# Minibinder mutations against a HEPN domain-containing protein

The binder covered a largely helical surface of its target, a HEPN domain-containing protein from the TACK group of archaea. Acidic and basic side chains lined this surface, alongside an aromatic patch and a short loop.

Target sequence: MDTARTTRLIEEAENLLRVALEEFEKGVKEGSDEAIRDSAEKAWRAVAKAADALLLAKGFSEENIETHRQKRLALEELAAKDPEVARQGFKDRFMAREYTLHVRCFYDGEYTLSSLREELEKARQFVEDVKKATA

Starting binder, 69 residues: SSPEEDAAFAAVIELLRAQGVDVSEFEDPDSVDMDDLFEVFDRIEASGDPEAAARFQRLMRELYRKRHR

Modelled complex:
Amino acid sequence: MDTARTTRLIEEAENLLRVALEEFEKGVKEGSDEAIRDSAEKAWRAVAKAADALLLAKGFSEENIETHRQKRLALEELAAKDPEVARQGFKDRFMAREYTLHVRCFYDGEYTLSSLREELEKARQFVEDVKKATA
Amino acid sequence: SSPEEDAAFAAVIELLRAQGVDVSEFEDPDSVDMDDLFEVFDRIEASGDPEAAARFQRLMRELYRKRHR
């Protein structure tokens, strides 16, 4: 177990969220669809990094959680055997953020400003809750 | 795959190569998952160039469009 690795992943996730929120607000002010969609992808990457930290802390090997598919399956496995992970809803929250931020907003350009603001906050809360769960 | 899709894929690979990423495992475009490309770049981006990250995201959106639309 590399506690320094887990800490770095959480710090990277927190930084990505900060940059994502700044980019979002700038994109809104400037009317930039590109900046708005880029902000969603940064928030999604933050969620993915936090998920990595959680999975590593729970004993998963980094080489077995490299892809989004592998992370989804690993979170499903973890939720089935760890009641606290299940209660926090990390699996479902990860999958929802993948769909809403990565697919709908970033790739398909499908968003409203109010709904994306809510999704960015859910991403921030995911990172915060994982940080607490791995501290 | 179409010529437009192949060109979009090549553009992603050239950006990754320019950023110092070993792209040898991406020799066959038809076998490369877009998430694999994103994960490789994401691991490098942590200490990288914000302008390159923005270019990568634009190229990934273009590749997605050619593959799905």

All structures and outcomes here were computational predictions, untested by experiment. In each round, a script mutated the best binder so far, called the working design, and the variant was compared with it.

## Round 1: R58E

Of the two, the working design and the R58E variant, the better predicted binder was the working design. R58, in binder helix 3, had formed a salt bridge with target E34. The variant had no reliable pose, plausibly because glutamate turned that attraction into repulsion.

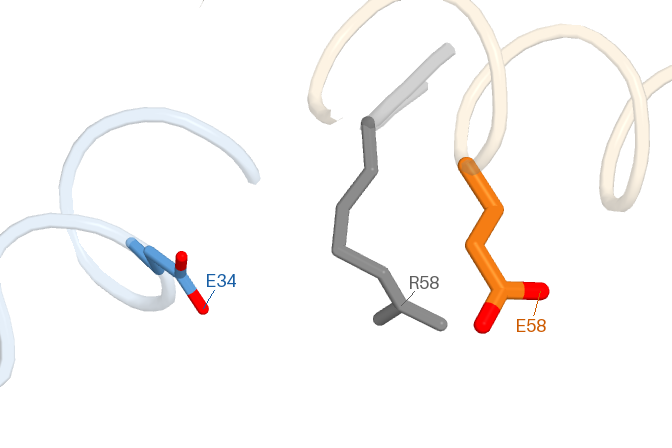
R58E beside target E34, with the old side chain gray, the new one orange and target residues blue. The close-ups each come from a single predicted structure, whose polar contacts are dashed; a bond that most other predictions lack is treated as absent in the text.

## Round 2: E25G/Q57M/M60L

For the E25G/Q57M/M60L variant, the modelled interface bound worse. Binder Q57 had hydrogen-bonded to target D38 and R45 and packed against E41 and F106. Binder M60 had only grazed target Y107, and loop residue E25 had no lasting contact. The variant's placement was uncertain, and no single mutation could be blamed.

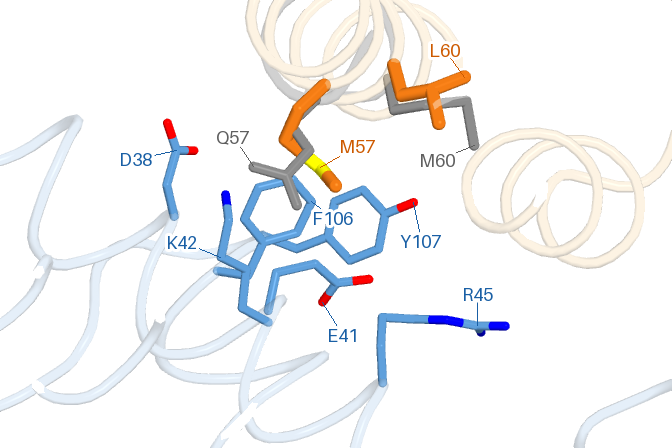
Q57M and M60L with target D38, E41, R45, F106 and Y107.

## Round 3: Y64V

Y64V was predicted to bind more weakly than the working design. The helix 3 tyrosine had lain against target Y107 and hydrogen-bonded to D108. Valine, short and nonpolar, could probably do neither, and no clear binding mode emerged.

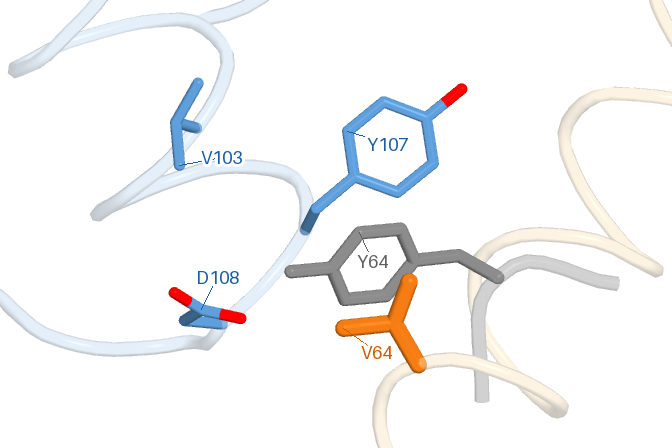
Y64V near target V103, Y107 and D108.

## Round 4: E45S/A46W/R58K

E45S/A46W/R58K was likely a setback. Binder loop residue E45 had paired with target R45, and binder R58 with target E34, while A46 had no stable contact. Serine removed a charge, lysine shortened a basic side chain and tryptophan added bulk. Any of these might explain why the variant could not be placed reliably.

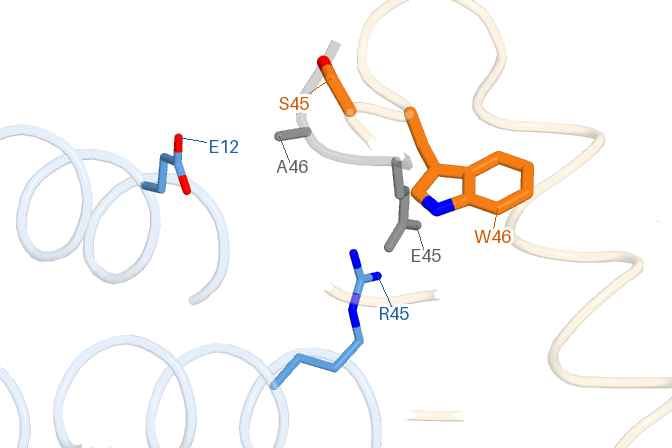
E45S and A46W with target E12 and R45.

## Round 5: D35S/R61Q/Y64H

Carrying D35S/R61Q/Y64H, the binder was expected to attach less firmly. D35, in binder helix 2, had hydrogen-bonded to target H68. Binder R61 had bridged to target E34 and D38 and rested on F106. Both charges went, along with the tyrosine at target Y107 and D108, so the unresolved pose had several possible causes.

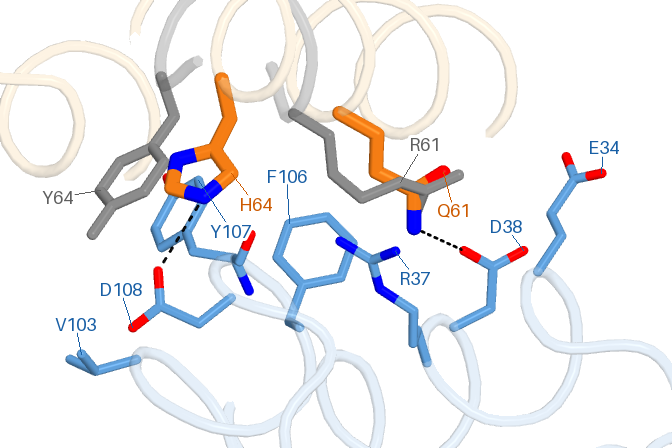
R61Q and Y64H with target E34, D38, F106, Y107 and D108.

## Round 6: F38S

Between the working design and F38S, the better predicted binder was the variant, which was carried forward. The helix 2 phenylalanine had packed against target E41, R45, H102 and F106, whereas serine only brushed Y107. Binder D35 gained a hydrogen bond to target H102, and binder E39 reached target T67 and the H68 backbone, although binder E45 lost its salt bridge to target R45. Removing the ring may have let the helix settle more favorably against this polar surface.

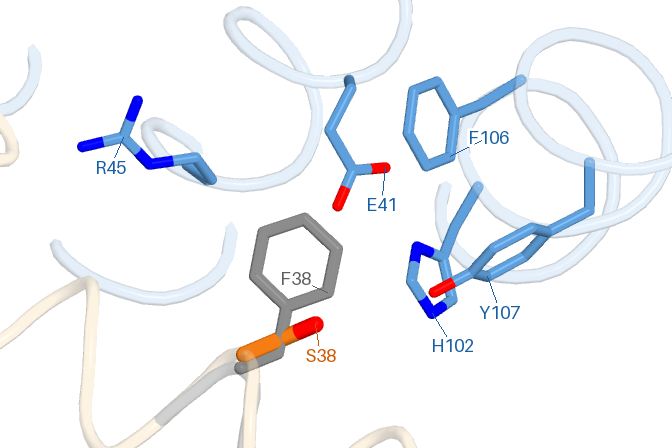
F38S among target E41, R45, H102, F106 and Y107.

## Round 7: R67K

For R67K, the computed interface bound far worse, with no dependable pose. R67, in binder helix 3, had made no persistent target contact, and lysine kept its charge. The contacts did not explain this result.

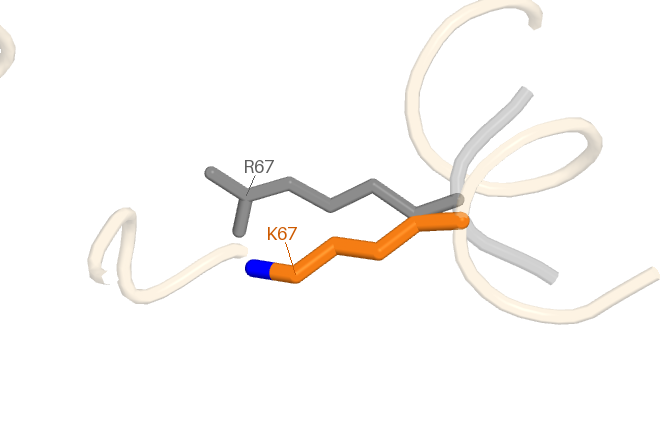
R67K, with no target residue near enough to draw.

## Round 8: M34L

M34L was predicted to bind much more weakly than the working design. M34, in binder helix 2, had packed against target Y107. Leucine is also hydrophobic, but branched and shorter, and perhaps could not fit the ring as flexible methionine did. Its docking remained uncertain.

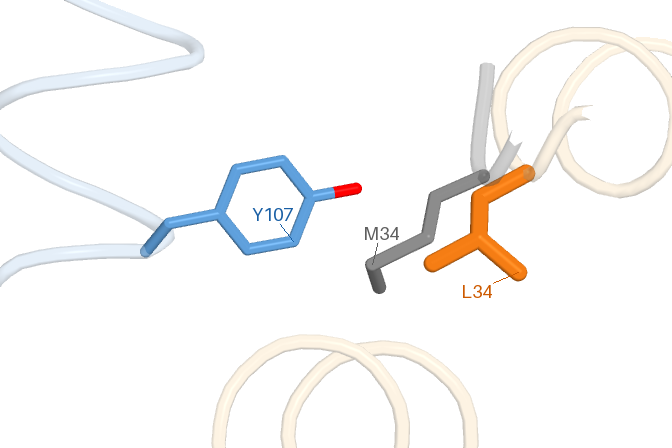
M34L beside target Y107.

## Round 9: Y64L

Y64L was likely a major setback. Leucine offered a nonpolar surface for target Y107, but neither a flat ring nor a hydroxyl for D108. The lack of a credible pose suggested that hydrophobicity alone was insufficient here.

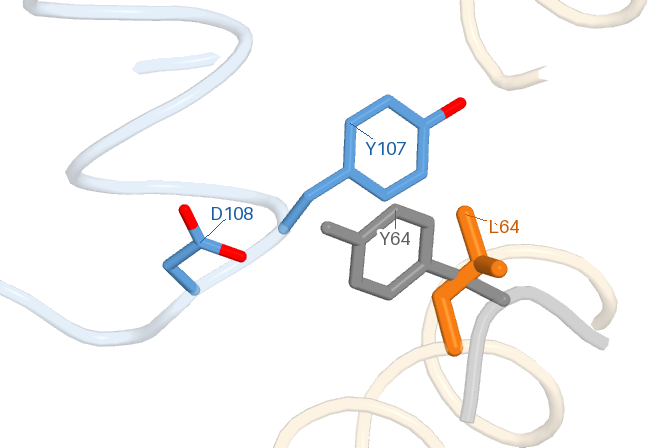
Y64L with target Y107 and D108.

## Round 10: Y64F

With Y64F, the binder was expected to attach far less firmly, and it found no convincing position. Phenylalanine kept the ring that had met target Y107 and removed only the hydroxyl. This pointed to the hydrogen bond with target D108 as an important part of tyrosine's contribution.

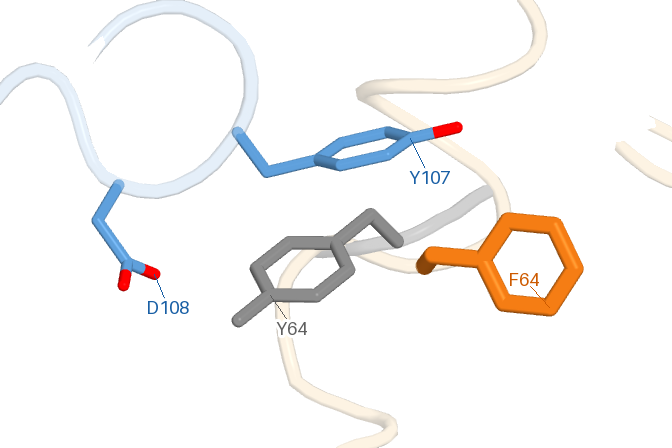
Y64F, laid onto the earlier design's pose, with target Y107 and D108.

## Round 11: R61A

Of the working design and the R61A variant, the working design was by far the better predicted binder. Alanine gave up the charge that had paired with target E34 and D38 and the long chain that had lain on F106. With no trustworthy pose left, these contacts appeared to outweigh any repulsion between arginine and nearby target R37.

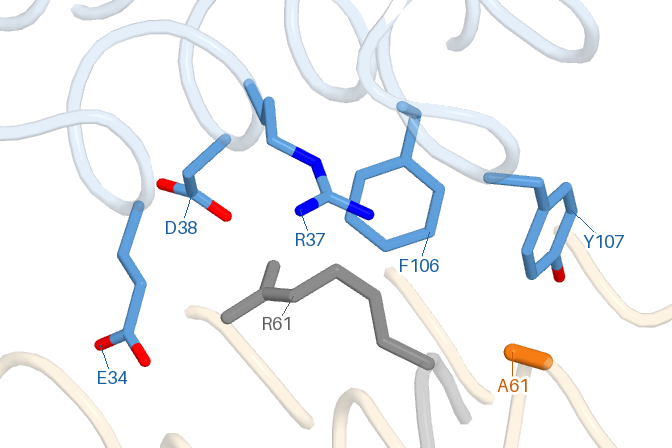
R61A with target E34, R37, D38 and F106.

## Round 12: M34L/Q57E/R61K

For M34L/Q57E/R61K, the modelled interface bound much worse and was poorly defined. Q57E put a negative charge where glutamine had contacted target D38 and E41, and R61K changed the group that bridged target E34 and D38. However, M34L alone had already caused a large predicted loss, so neither companion could be judged.

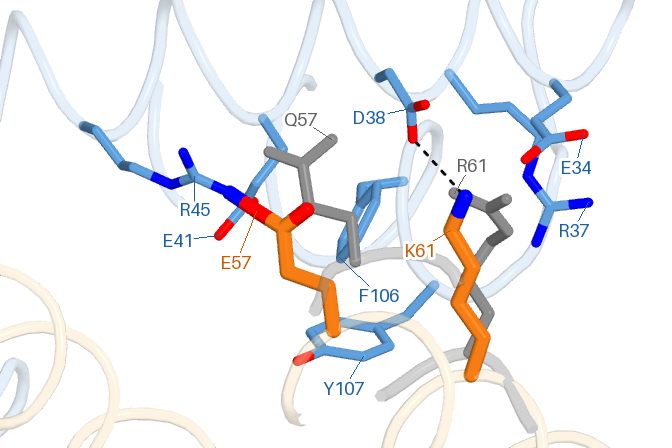
R61K and Q57E with target E34, D38, E41 and F106.

## Round 13: Y64V

Y64V, now on the F38S background, was predicted to bind far more weakly than the working design. Again the variant lacked a reliable pose. The serine at binder position 38 apparently had not reduced the need for tyrosine's contacts with target Y107 and D108.

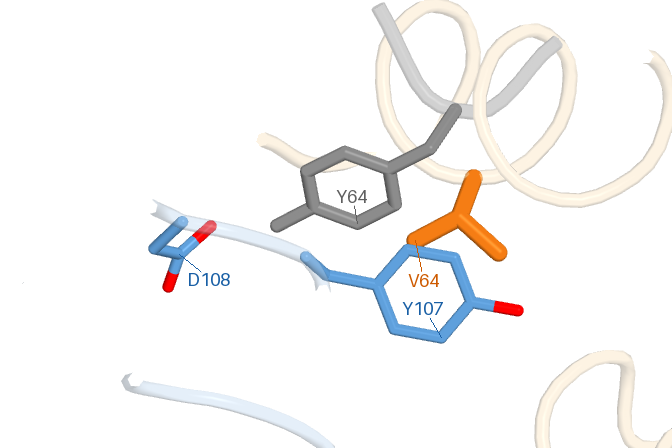
Y64V beside target Y107 and D108.

## Round 14: S38M

S38M was likely a step backward. Methionine packed against target E41, but binder D35 lost its bond to target H102, and binder E39 lost T67 and the H68 backbone. These were the very contacts gained with F38S, supporting the inference that bulk here hindered neighboring residues.

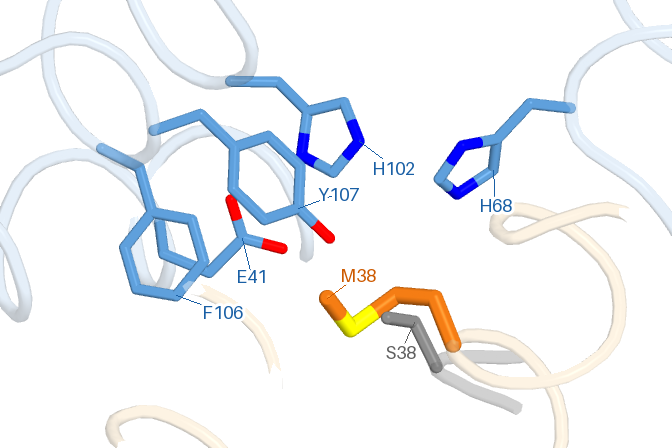
S38M with target E41, H68, H102, F106 and Y107.

## Round 15: Q57L

Carrying Q57L, the binder was expected to attach far more firmly, and this became the working design. Leucine gave up glutamine's hydrogen bond to target D38 and its contact with E41, but still packed against D38 and F106. Binder F41 gained packing on target K42, and binder D42 on target K49. Binder E39 left target T67 and H68 and approached the like-charged D52.

Leucine may have suited the F106 ring better and cost less to bury than an amide. It also favors helices. Methionine had been tried here only with other mutations, so whether other hydrophobic residues would serve remained open.

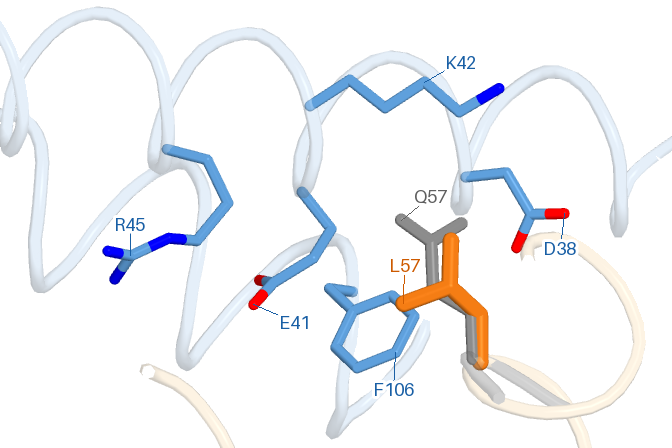
Q57L with target D38, E41, K42 and F106.

## Round 16: D36A

Given the working design and the D36A variant, the prediction favored the working design as the better binder. D36, in helix 2, had barely reached target T67, and alanine made no lasting contact. Neighboring D35 gained contacts with target T67 and the H68 backbone and moved away from E98, but lost its bond to H102. Binder S38 now met target R45. As in round 14, losing the H102 bond may have mattered.

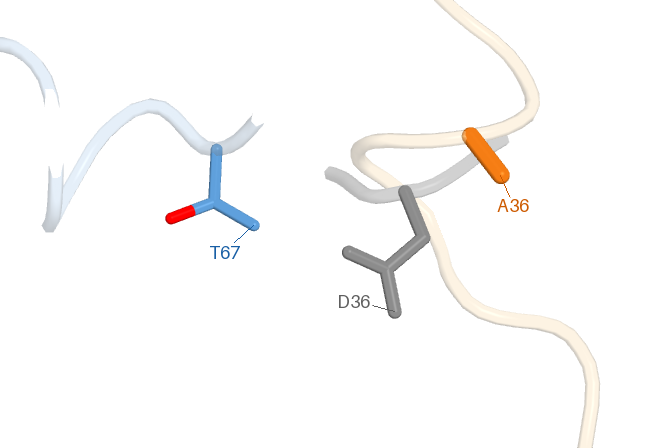
D36A near target T67.

## Round 17: A54L/M60Q/R61L

For A54L/M60Q/R61L, the computed interface bound far worse, without a settled pose. Binder A54 had only skimmed target D38, and M60 had lightly touched target F106 and Y107. Leucine at 61 could not form arginine's salt bridges to target E34 and D38. That made it a likely cause, consistent with R61A, though it was not isolated.

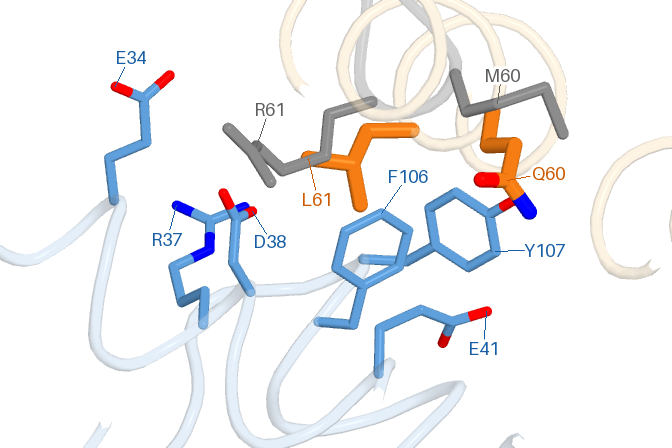
R61L and M60Q, laid onto the earlier design's pose, with target E34, D38, F106 and Y107.

## Round 18: A8L/E25K/D42W

A8L/E25K/D42W was predicted to bind more strongly than the working design and was kept. Binder positions 8, in helix 1, and 25 had no steady target contact before or after. In helix 2, D42 had formed salt bridges with target R45 and K49. Tryptophan instead packed against target L16, K42 and R45, with a backbone hydrogen bond to K49.

Binder L57 regained target E41 and R61 packed against E34. Meanwhile, binder F41 lost target K42 and R45, binder E45 lost L16, and binder R43 neared the like-charged K71. A broad ring can cover the nonpolar stems of lysine and arginine, making D42W a plausible source of the gain, but it was never tested alone.

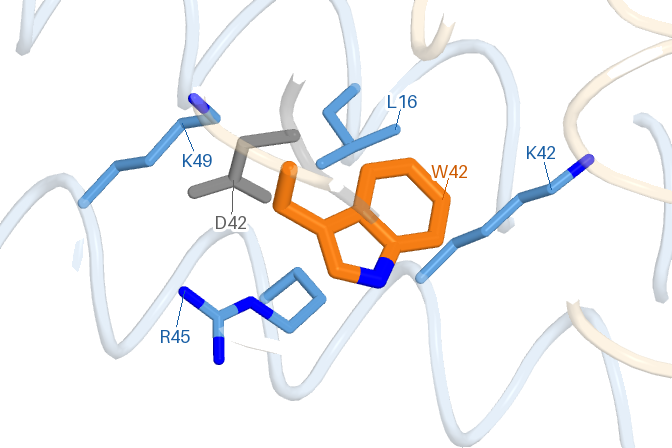
D42W with target L16, K42, R45 and K49.

## The final design and what the target favored

The best design overall carried A8L/E25K/F38S/D42W/Q57L. It was predicted to bind far better than the start, with a confidently modelled interface.

Final binder: SSPEEDALFAAVIELLRAQGVDVSKFEDPDSVDMDDLSEVFWRIEASGDPEAAARFLRLMRELYRKRHR

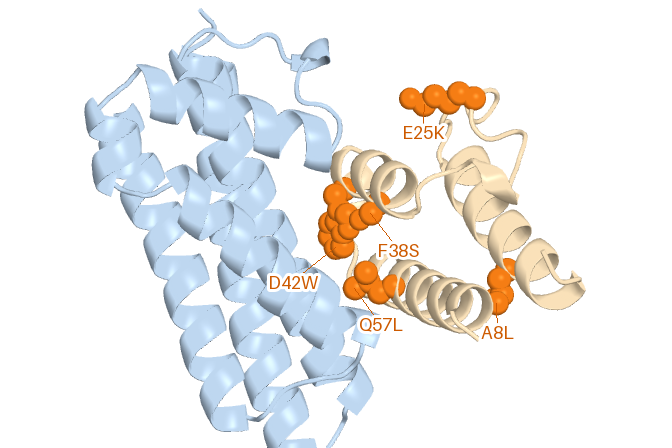
The final complex, with the target pale blue, the binder pale orange and side chains that differ from the start as orange spheres.

On binder helix 3, the predictions favored leucine at 57 against target F106, arginine at 58 facing E34, and arginine at 61 spanning E34 and D38. Position 64 called for tyrosine, with a ring for target Y107 and a hydroxyl for D108.

On helix 2, they favored methionine at 34 against target Y107 and a small serine at 38. The final model also used binder D35 to hydrogen-bond to target H68 and H102, and binder E39 to pair with target R45 and K71. Tryptophan at 42 covered target L16, K42 and R45, though its individual benefit was uncertain.

The predictions argued against bulk at binder position 38, an acid at 58, and removing the charge at 61 or the aspartate at 36. Conservative swaps also deserved caution, since M34L, Y64F and R67K each brought a large predicted loss of binding.